# Antibody mutations against an acidic site on a DUF2528 family protein

A surface crowded with aspartates and glutamates poses an awkward chemical problem: carboxylates are comfortable in water, and a binder must compensate for any water it displaces. The target here, a DUF2528 family protein from Enterobacterales, presented such a surface, largely on loops.

Target sequence: MRINRTEIDFNGGTVTDDTLFITDFDGPVDYIDEDILLVEYANDFSVDVSFHEGSNDLSVNVIRGSDWDNPVYRKTIGLRDKSVLLQSIREAIEIAVKG

Starting antibody Fv: VH: EVQLVESGGGLVQPGGSLRLSCAASGFIFSHKEMNWVRQAPGKGLEWVGEIKNKRNSYTTHYAESVKGRFTISRDDSKNSLYLQMNSLKTEDTAVYYCARARSRRVSATGGSKSLDPWGQGTTVTVSS VL: DIVMTQTPLSLSVTPGQPASISCKSSQSLLLSLNSDNLNWVLQKPGQSPQRLIYEASKRASGVPDRFSGSGSGTDFTLKISRVEAEDVGVYYCMQALKPPTFGQGTKLEIK

Predicted complex (target, then binder):
Amino acid sequence: MRINRTEIDFNGGTVTDDTLFITDFDGPVDYIDEDILLVEYANDFSVDVSFHEGSNDLSVNVIRGSDWDNPVYRKTIGLRDKSVLLQSIREAIEIAVKG
Amino acid sequence: EVQLVESGGGLVQPGGSLRLSCAASGFIFSHKEMNWVRQAPGKGLEWVGEIKNKRNSYTTHYAESVKGRFTISRDDSKNSLYLQMNSLKTEDTAVYYCARARSRRVSATGGSKSLDPWGQGTTVTVSS
Amino acid sequence: DIVMTQTPLSLSVTPGQPASISCKSSQSLLLSLNSDNLNWVLQKPGQSPQRLIYEASKRASGVPDRFSGSGSGTDFTLKISRVEAEDVGVYYCMQALKPPTFGQGTKLEIK
């Protein structure tokens, strides 16, 4: 399972980590980076997608400022759930943009 | 399957030079920071140095005990890590391991880092 | 450099009994509320080191759940709930918040 850049509208965010678009989530887990996507917004919100090796799953997070302990949004997604991952990223972007 | 295989160890006289290699497979080498760690006979583990990934401009850092004498480099097109050791001392006698760093963002200012996996090691003996 | 101090340096355990190893750092390793930059590494006899625990309490893939890590800040503990023969080796704590440093190692033996 792979995601194309054209499937996500970042709504003016600055993308700094984007290995999302080169990752095969159906492939061996050693080819999956821990930090998969980071999008930063001018209002000091960020969208993060991370891989968790211990549980072999992904998290989609919205972070206000530097408060990584208390995400405004957090959803855990299985590695093979492409439609859920895309929907969760789009939801996170909407939340981050609205502030 | 992830593999790290060191080579190039051997016997060398004090003041001599030796170059170690580490061949990597089973992961995206260019995305990972790489480390050298050594273990003197009967002793514990000692970090030697690191080289950052392509994203972080391949910046290197060294333990004080080897700074100025050892140089870490990498060739991402060959999935290879290198350690050039110059001006060798008897204290440099050890098994040398390469190790892949794993890191994760956990705060705005820092991330966690661990070493996984480790290679099988190559032995360097510095003796007259 | 951050000094890592392990106790005990040697441990002899009857199979099936618990074991506990302490690691203390000279500076805080805290990264966030639920994460510290503290690792546990095992080196079995004749083998290269292998990662057991990262971020103080998270088991690496394939590590049995009889291994657990705890602690925060400067005080950390590795516990083995029931020691098995395959657990023999030297256990190191390691920090990577600054240039990496290791504890002295704790040799675990079966008696």

Numbering runs sequentially along each chain and follows no antibody scheme. All structures and outcomes below were computed, and none was confirmed by experiment.

In the starting model, heavy Lys32, Arg55, Arg100, Arg102 and Arg105, along with light Arg51, formed salt bridges to the target. Each mutant was compared with the baseline, meaning the best design up to that point.

## Heavy lysine 32 to tyrosine, heavy serine 107 to glutamine, light leucine 33 to phenylalanine

Predicted affinity decreased. Heavy Lys32 had paired with target Asp33 and Glu34, heavy Ser107 had grazed target Trp68, and light Leu33 had rested against target Asp69. The mutant could not be placed reliably. Losing the lysine's charge was a plausible cause, although no mutation was isolated.

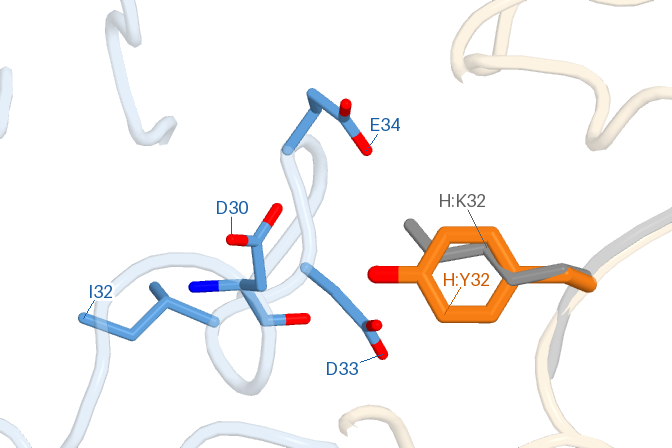
Heavy lysine 32 to tyrosine, overlaid on the baseline pose near target Asp33 and Glu34, with the old side chain gray, the new one orange and target residues blue. Dashes in these pictures mark polar contacts in a single prediction; the discussion ignores those that don't recur across predictions.

## Light asparagine 34 to glycine

This mutation was predicted to be harmful. The asparagine had only brushed target Asp69, yet its removal left the binding geometry uncertain. Glycine may have loosened the first light-chain loop.

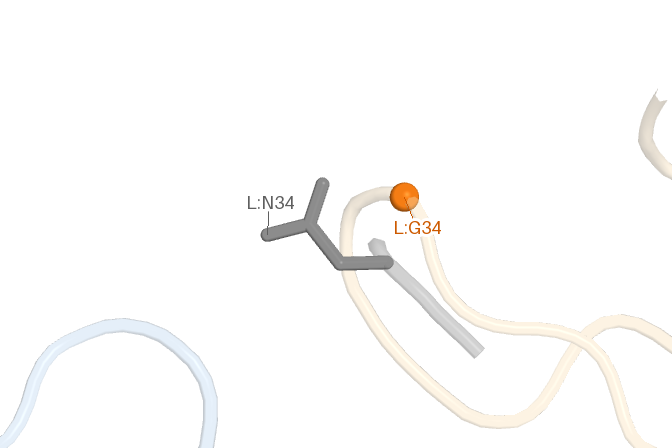
Light asparagine 34 to glycine, overlaid on the baseline pose, with no target residue close enough to draw.

## Heavy alanine 108 to histidine, light tyrosine 54 to phenylalanine

The pair was predicted to be harmless but offered no gain, so it was not kept. Heavy Ala108 had touched target Ser66, whereas the histidine hydrogen-bonded to target Ser46 and Trp68 and lay against that tryptophan. Light Phe54 preserved packing with target Glu53. Heavy Arg104 lost contact with target Glu34, perhaps offsetting the new bonds.

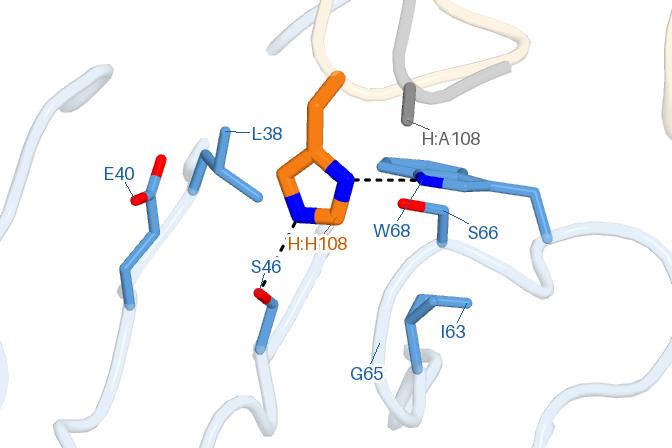
Heavy alanine 108 to histidine near target Ser46, Ser66 and Trp68.

## Heavy arginine 55 to alanine, heavy glycine 110 to arginine, light leucine 33 to aspartate

These mutations lowered predicted affinity, and no dependable complex emerged. Alanine could not reproduce heavy Arg55's salt bridge to target Asp17 or its hydrogen bond to the target Thr16 backbone. Light Asp33 put a negative charge where leucine had met target Asp69. Either could have hurt, as could replacing heavy Gly110, which had no consistent contact.

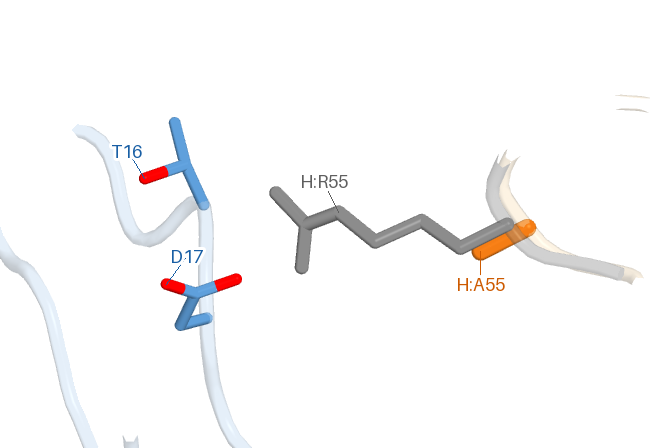
Heavy arginine 55 to alanine, overlaid on the baseline pose beside target Thr16 and Asp17.

## Heavy aspartate 116 to lysine

The charge reversal was predicted to be harmful. Heavy Asp116 had no stable target partner, and the mutant's placement was unresolved. Extra positive charge might seem suited to an acidic target, but this aspartate may have supported the shape of the third heavy-chain loop.

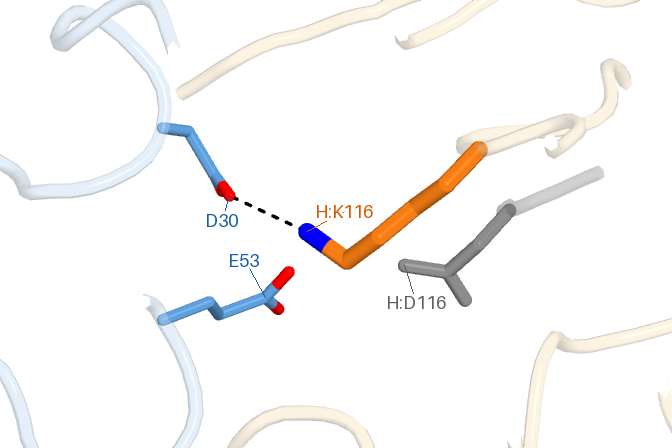
Heavy aspartate 116 to lysine near target Asp30 and Glu53.

## Heavy isoleucine 28 to phenylalanine, heavy alanine 108 to serine, light leucine 33 to lysine

Predicted affinity increased, and this mutant became the baseline. Heavy Phe28 still lay against target Tyr31, now offering an aromatic ring, and heavy Ser108 still touched target Ser66. Light Lys33 kept the packing and backbone hydrogen bond with target Asp69 and added a hydrogen bond to target Asn70. Elsewhere, light Ser61 gained packing and a backbone hydrogen bond with target Glu53. Both the aromatic pairing and a cation beside an aspartate made chemical sense, but their contributions could not be separated.

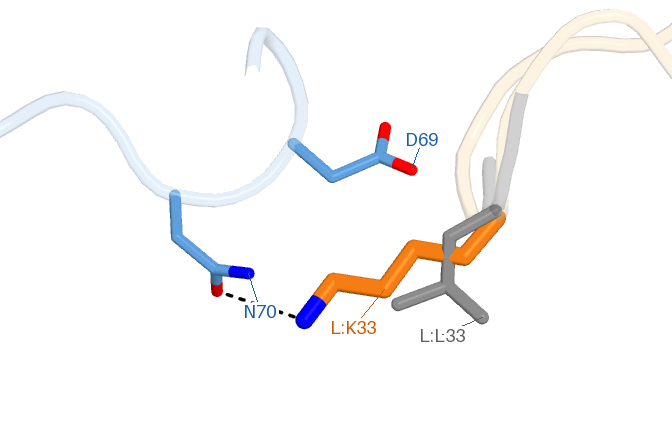
Light leucine 33 to lysine beside target Asp69 and Asn70.

## Heavy phenylalanine 28 to isoleucine, light leucine 30 to serine, light lysine 33 to leucine

This combination decreased predicted affinity. Heavy Ile28 still reached target Tyr31, but light Leu33 lacked the bond to target Asn70. Among other shifts, light Ser61 let go of target Glu53. The result suggested that at least one reverted residue had been useful, though light position 30, without a lasting contact in either form, could also have mattered.

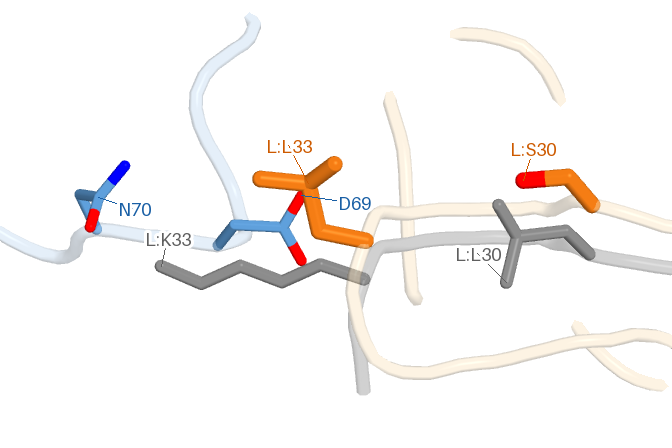
Light lysine 33 to leucine and light leucine 30 to serine, with target Asp69 and Asn70.

## Heavy phenylalanine 27 to arginine, heavy serine 108 to isoleucine, light serine 61 to phenylalanine

Predicted affinity fell sharply. Heavy Phe27 had packed against target Asp30 and made a backbone hydrogen bond with target Tyr31. Heavy Ser108 and light Ser61 had contacted target Ser66 and Glu53, respectively. With all these sites altered and no trustworthy model of the complex, the damage could not be apportioned.

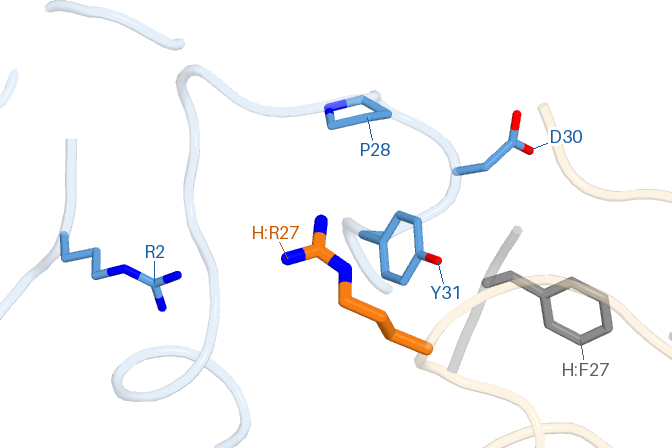
Heavy phenylalanine 27 to arginine, overlaid on the baseline pose near target Asp30 and Tyr31.

## Heavy serine 112 to valine

Valine was predicted to be helpful and was carried forward. Neither residue consistently touched the target, and light Ser61 actually lost its contacts with target Glu53, so the contacts did not explain the gain. The branched side chain may have restricted the loop's motion.

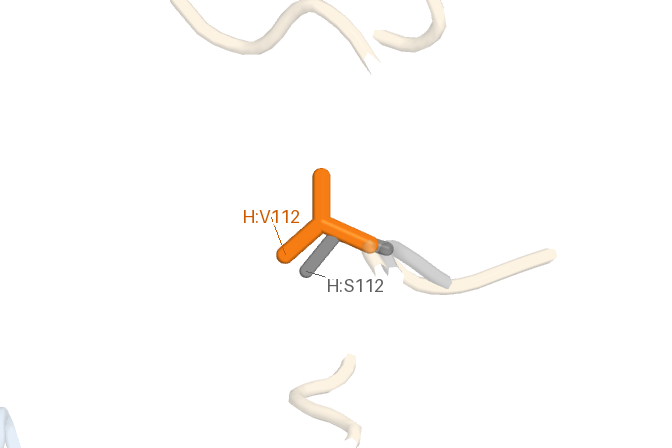
Heavy serine 112 to valine, with no target residue within drawing range.

## Light alanine 96 to glycine

Removing this methyl group decreased predicted affinity. The position had no persistent target contact before or after, so any explanation, such as added loop flexibility, remained speculative.

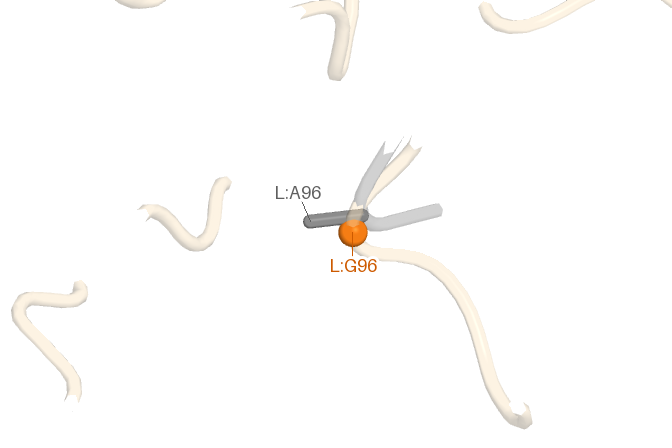
Light alanine 96 to glycine, with no target residue near enough to show.

## Heavy phenylalanine 28 to leucine, heavy arginine 100 to histidine

Together these were predicted to be very harmful, leaving the binding mode unclear. Heavy Phe28 had met target Tyr31, and heavy Arg100 had formed a salt bridge with target Asp30. Histidine, shorter and mostly neutral, was probably a poor substitute, and losing the phenyl ring may have added to the cost.

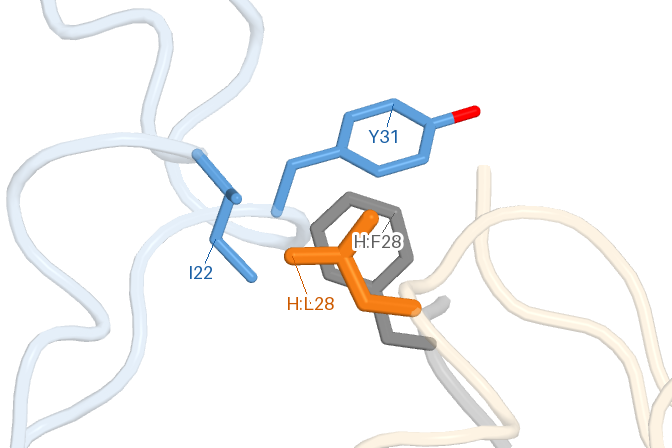
Heavy phenylalanine 28 to leucine near target Ile22 and Tyr31.

## Heavy phenylalanine 28 to valine

Predicted affinity went down. Valine still touched target Tyr31, but neighbouring heavy Phe27 lost its backbone hydrogen bond to that residue. This single mutation suggested that the larger ring packed better and helped position the adjacent backbone.

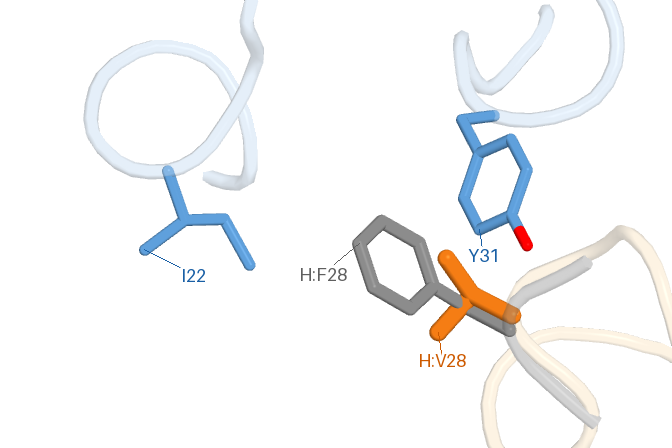
Heavy phenylalanine 28 to valine near target Ile22 and Tyr31.

## Heavy phenylalanine 27 to leucine

A large decrease in predicted affinity followed. The phenylalanine had engaged target Asp30 and Tyr31, whereas the leucine mutant found no well-defined position on the target. Hydrophobicity alone was apparently insufficient, and the ring's shape may have organized the first heavy-chain loop.

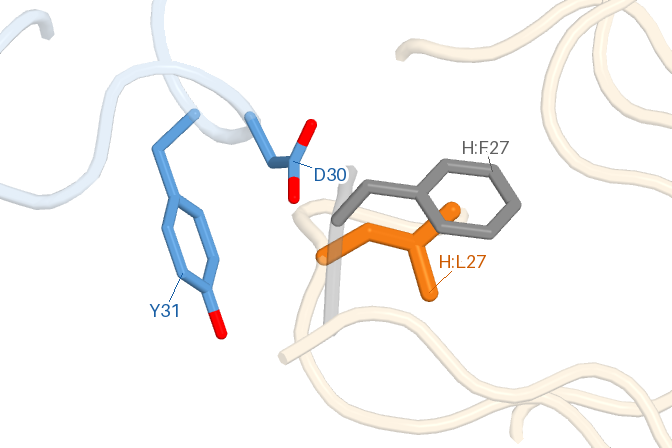
Heavy phenylalanine 27 to leucine beside target Asp30 and Tyr31.

## Heavy phenylalanine 28 to asparagine, heavy lysine 32 to asparagine, heavy arginine 55 to alanine

This set was predicted to be strongly harmful. It removed the ring facing target Tyr31 and the charges that had paired with target Asp33, Glu34 and Asp17. No reliable arrangement was found, plausibly because several anchors disappeared together.

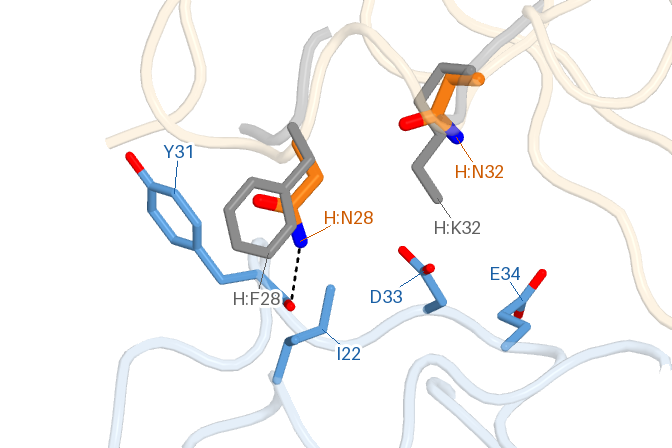
Heavy phenylalanine 28 to asparagine and heavy lysine 32 to asparagine near target Tyr31, Asp33 and Glu34.

## Heavy serine 108 to valine

Predicted affinity dropped steeply. Valine retained the contact with target Ser66, and light Tyr54 gained one with target Glu53, so the contacts gave no clear reason. Since histidine had been tolerated here in an earlier pair, branched nonpolar bulk seemed a likelier problem than size alone.

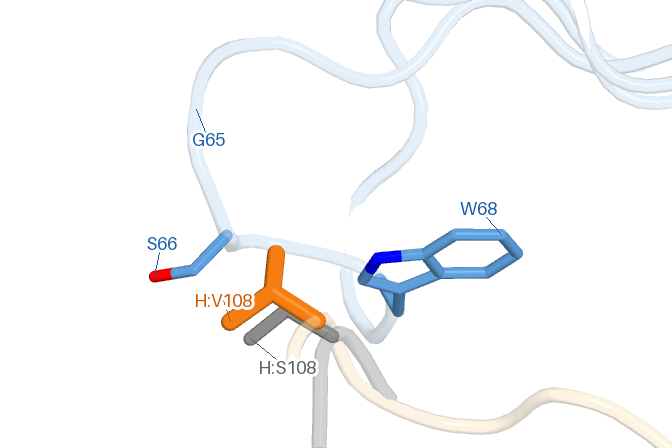
Heavy serine 108 to valine near target Gly65, Ser66 and Trp68.

## Heavy glycine 111 to tyrosine, light proline 99 to tryptophan

The pair raised predicted affinity, and both mutations entered the baseline. Neither original residue had a regular target contact. Afterwards, heavy Tyr111 only skimmed target Asp35, light Trp99 still had no partner, and heavy Ser108 eased away from target Ser66. An indirect effect on loop shape or chain pairing was possible, but neither mutation could be credited alone.

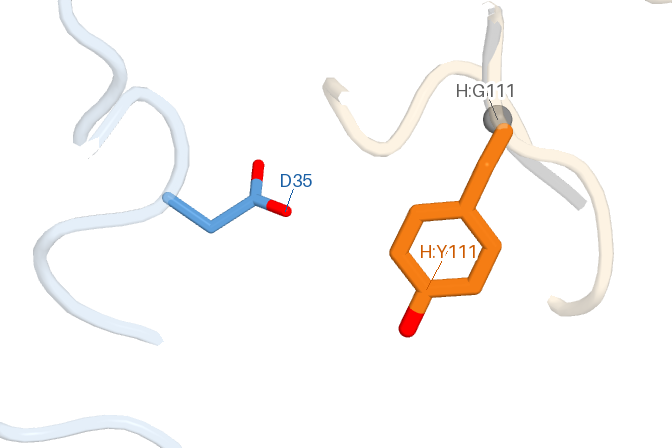
Heavy glycine 111 to tyrosine near target Asp35.

## Heavy phenylalanine 27 to glutamate, heavy arginine 100 to lysine

These mutations were predicted to be severely harmful, and the complex could not be modelled with confidence. Both original residues had contacted target Asp30. Glutamate replaced a ring with a potentially repulsive charge, while lysine kept the positive charge but lacked arginine's hydrogen-bonding geometry. Given the earlier leucine result at heavy position 27, losing that ring might have been enough.

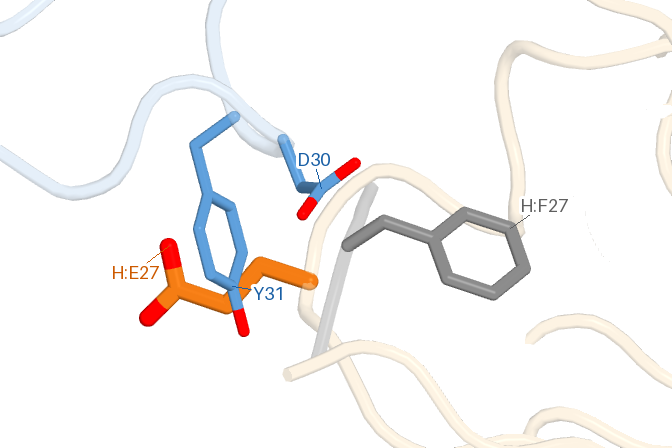
Heavy phenylalanine 27 to glutamate, overlaid on the baseline pose beside target Asp30 and Tyr31.

## Heavy serine 108 to leucine, light lysine 33 to aspartate

Predicted affinity decreased greatly. Where serine had made only glancing contacts, heavy Leu108 pressed against target Leu38, Glu40 and Trp68. Light Asp33 lost the lysine's hold on target Asp69, possibly through repulsion, and met target Trp68 instead. Light Asn34 picked up target Asp69, but heavy Arg104 lost target Glu34 and His52. The new packing apparently did not repay these losses.

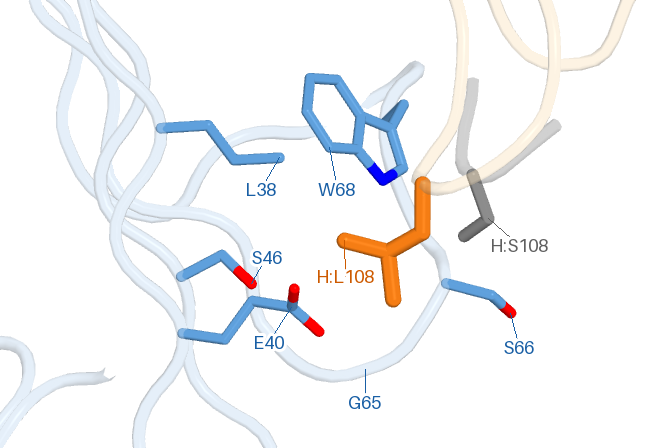
Heavy serine 108 to leucine near target Leu38, Glu40 and Trp68.

## The final design and what the target wants

The best design was the mutant that introduced heavy Tyr111 and light Trp99. It also carried heavy Phe28, Ser108 and Val112 and light Lys33, and its predicted affinity was far above that of the starting antibody.

Final sequence: VH: EVQLVESGGGLVQPGGSLRLSCAASGFFFSHKEMNWVRQAPGKGLEWVGEIKNKRNSYTTHYAESVKGRFTISRDDSKNSLYLQMNSLKTEDTAVYYCARARSRRVSSTGYVKSLDPWGQGTTVTVSS VL: DIVMTQTPLSLSVTPGQPASISCKSSQSLLLSKNSDNLNWVLQKPGQSPQRLIYEASKRASGVPDRFSGSGSGTDFTLKISRVEAEDVGVYYCMQALKWPTFGQGTKLEIK

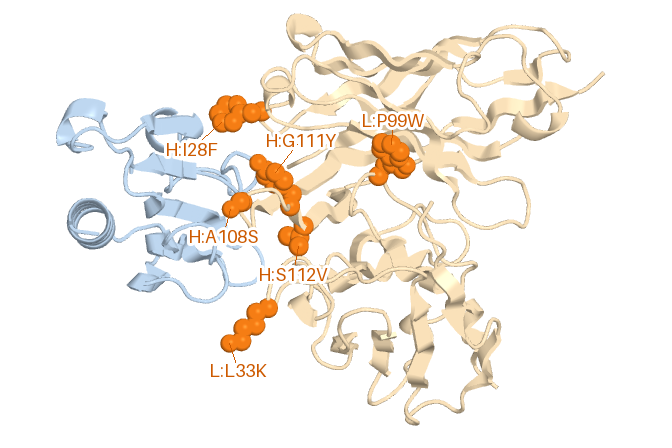
The final complex, with the target pale blue, the binder pale orange and side chains that differ from the start as orange spheres.

The predictions favored positive charges with specific acidic partners. In the confidently modelled final complex, heavy Lys32 paired with target Asp33 and Glu34, heavy Arg55 and Arg105 with target Asp17, and heavy Arg100 and Arg102 with target Asp30. Heavy Arg102 also reached target Glu34 and shared target Glu53 with light Arg51. None of these cations was mutated alone, so their individual importance remained an inference.

The predictions also favored phenylalanine at heavy positions 27 and 28, against target Asp30 and Tyr31, and serine over valine at heavy position 108. Lysine at light position 33, beside target Asp69, had support only from combined mutations. Heavy Val112 and the pair of heavy Tyr111 and light Trp99 appeared to help with little direct contact.

The changes to avoid, by these predictions, were removing the phenylalanine rings or paired cations, placing branched aliphatic residues at heavy position 108, and introducing aspartate at light position 33, glycine at light position 34 or 96, or lysine at heavy position 116.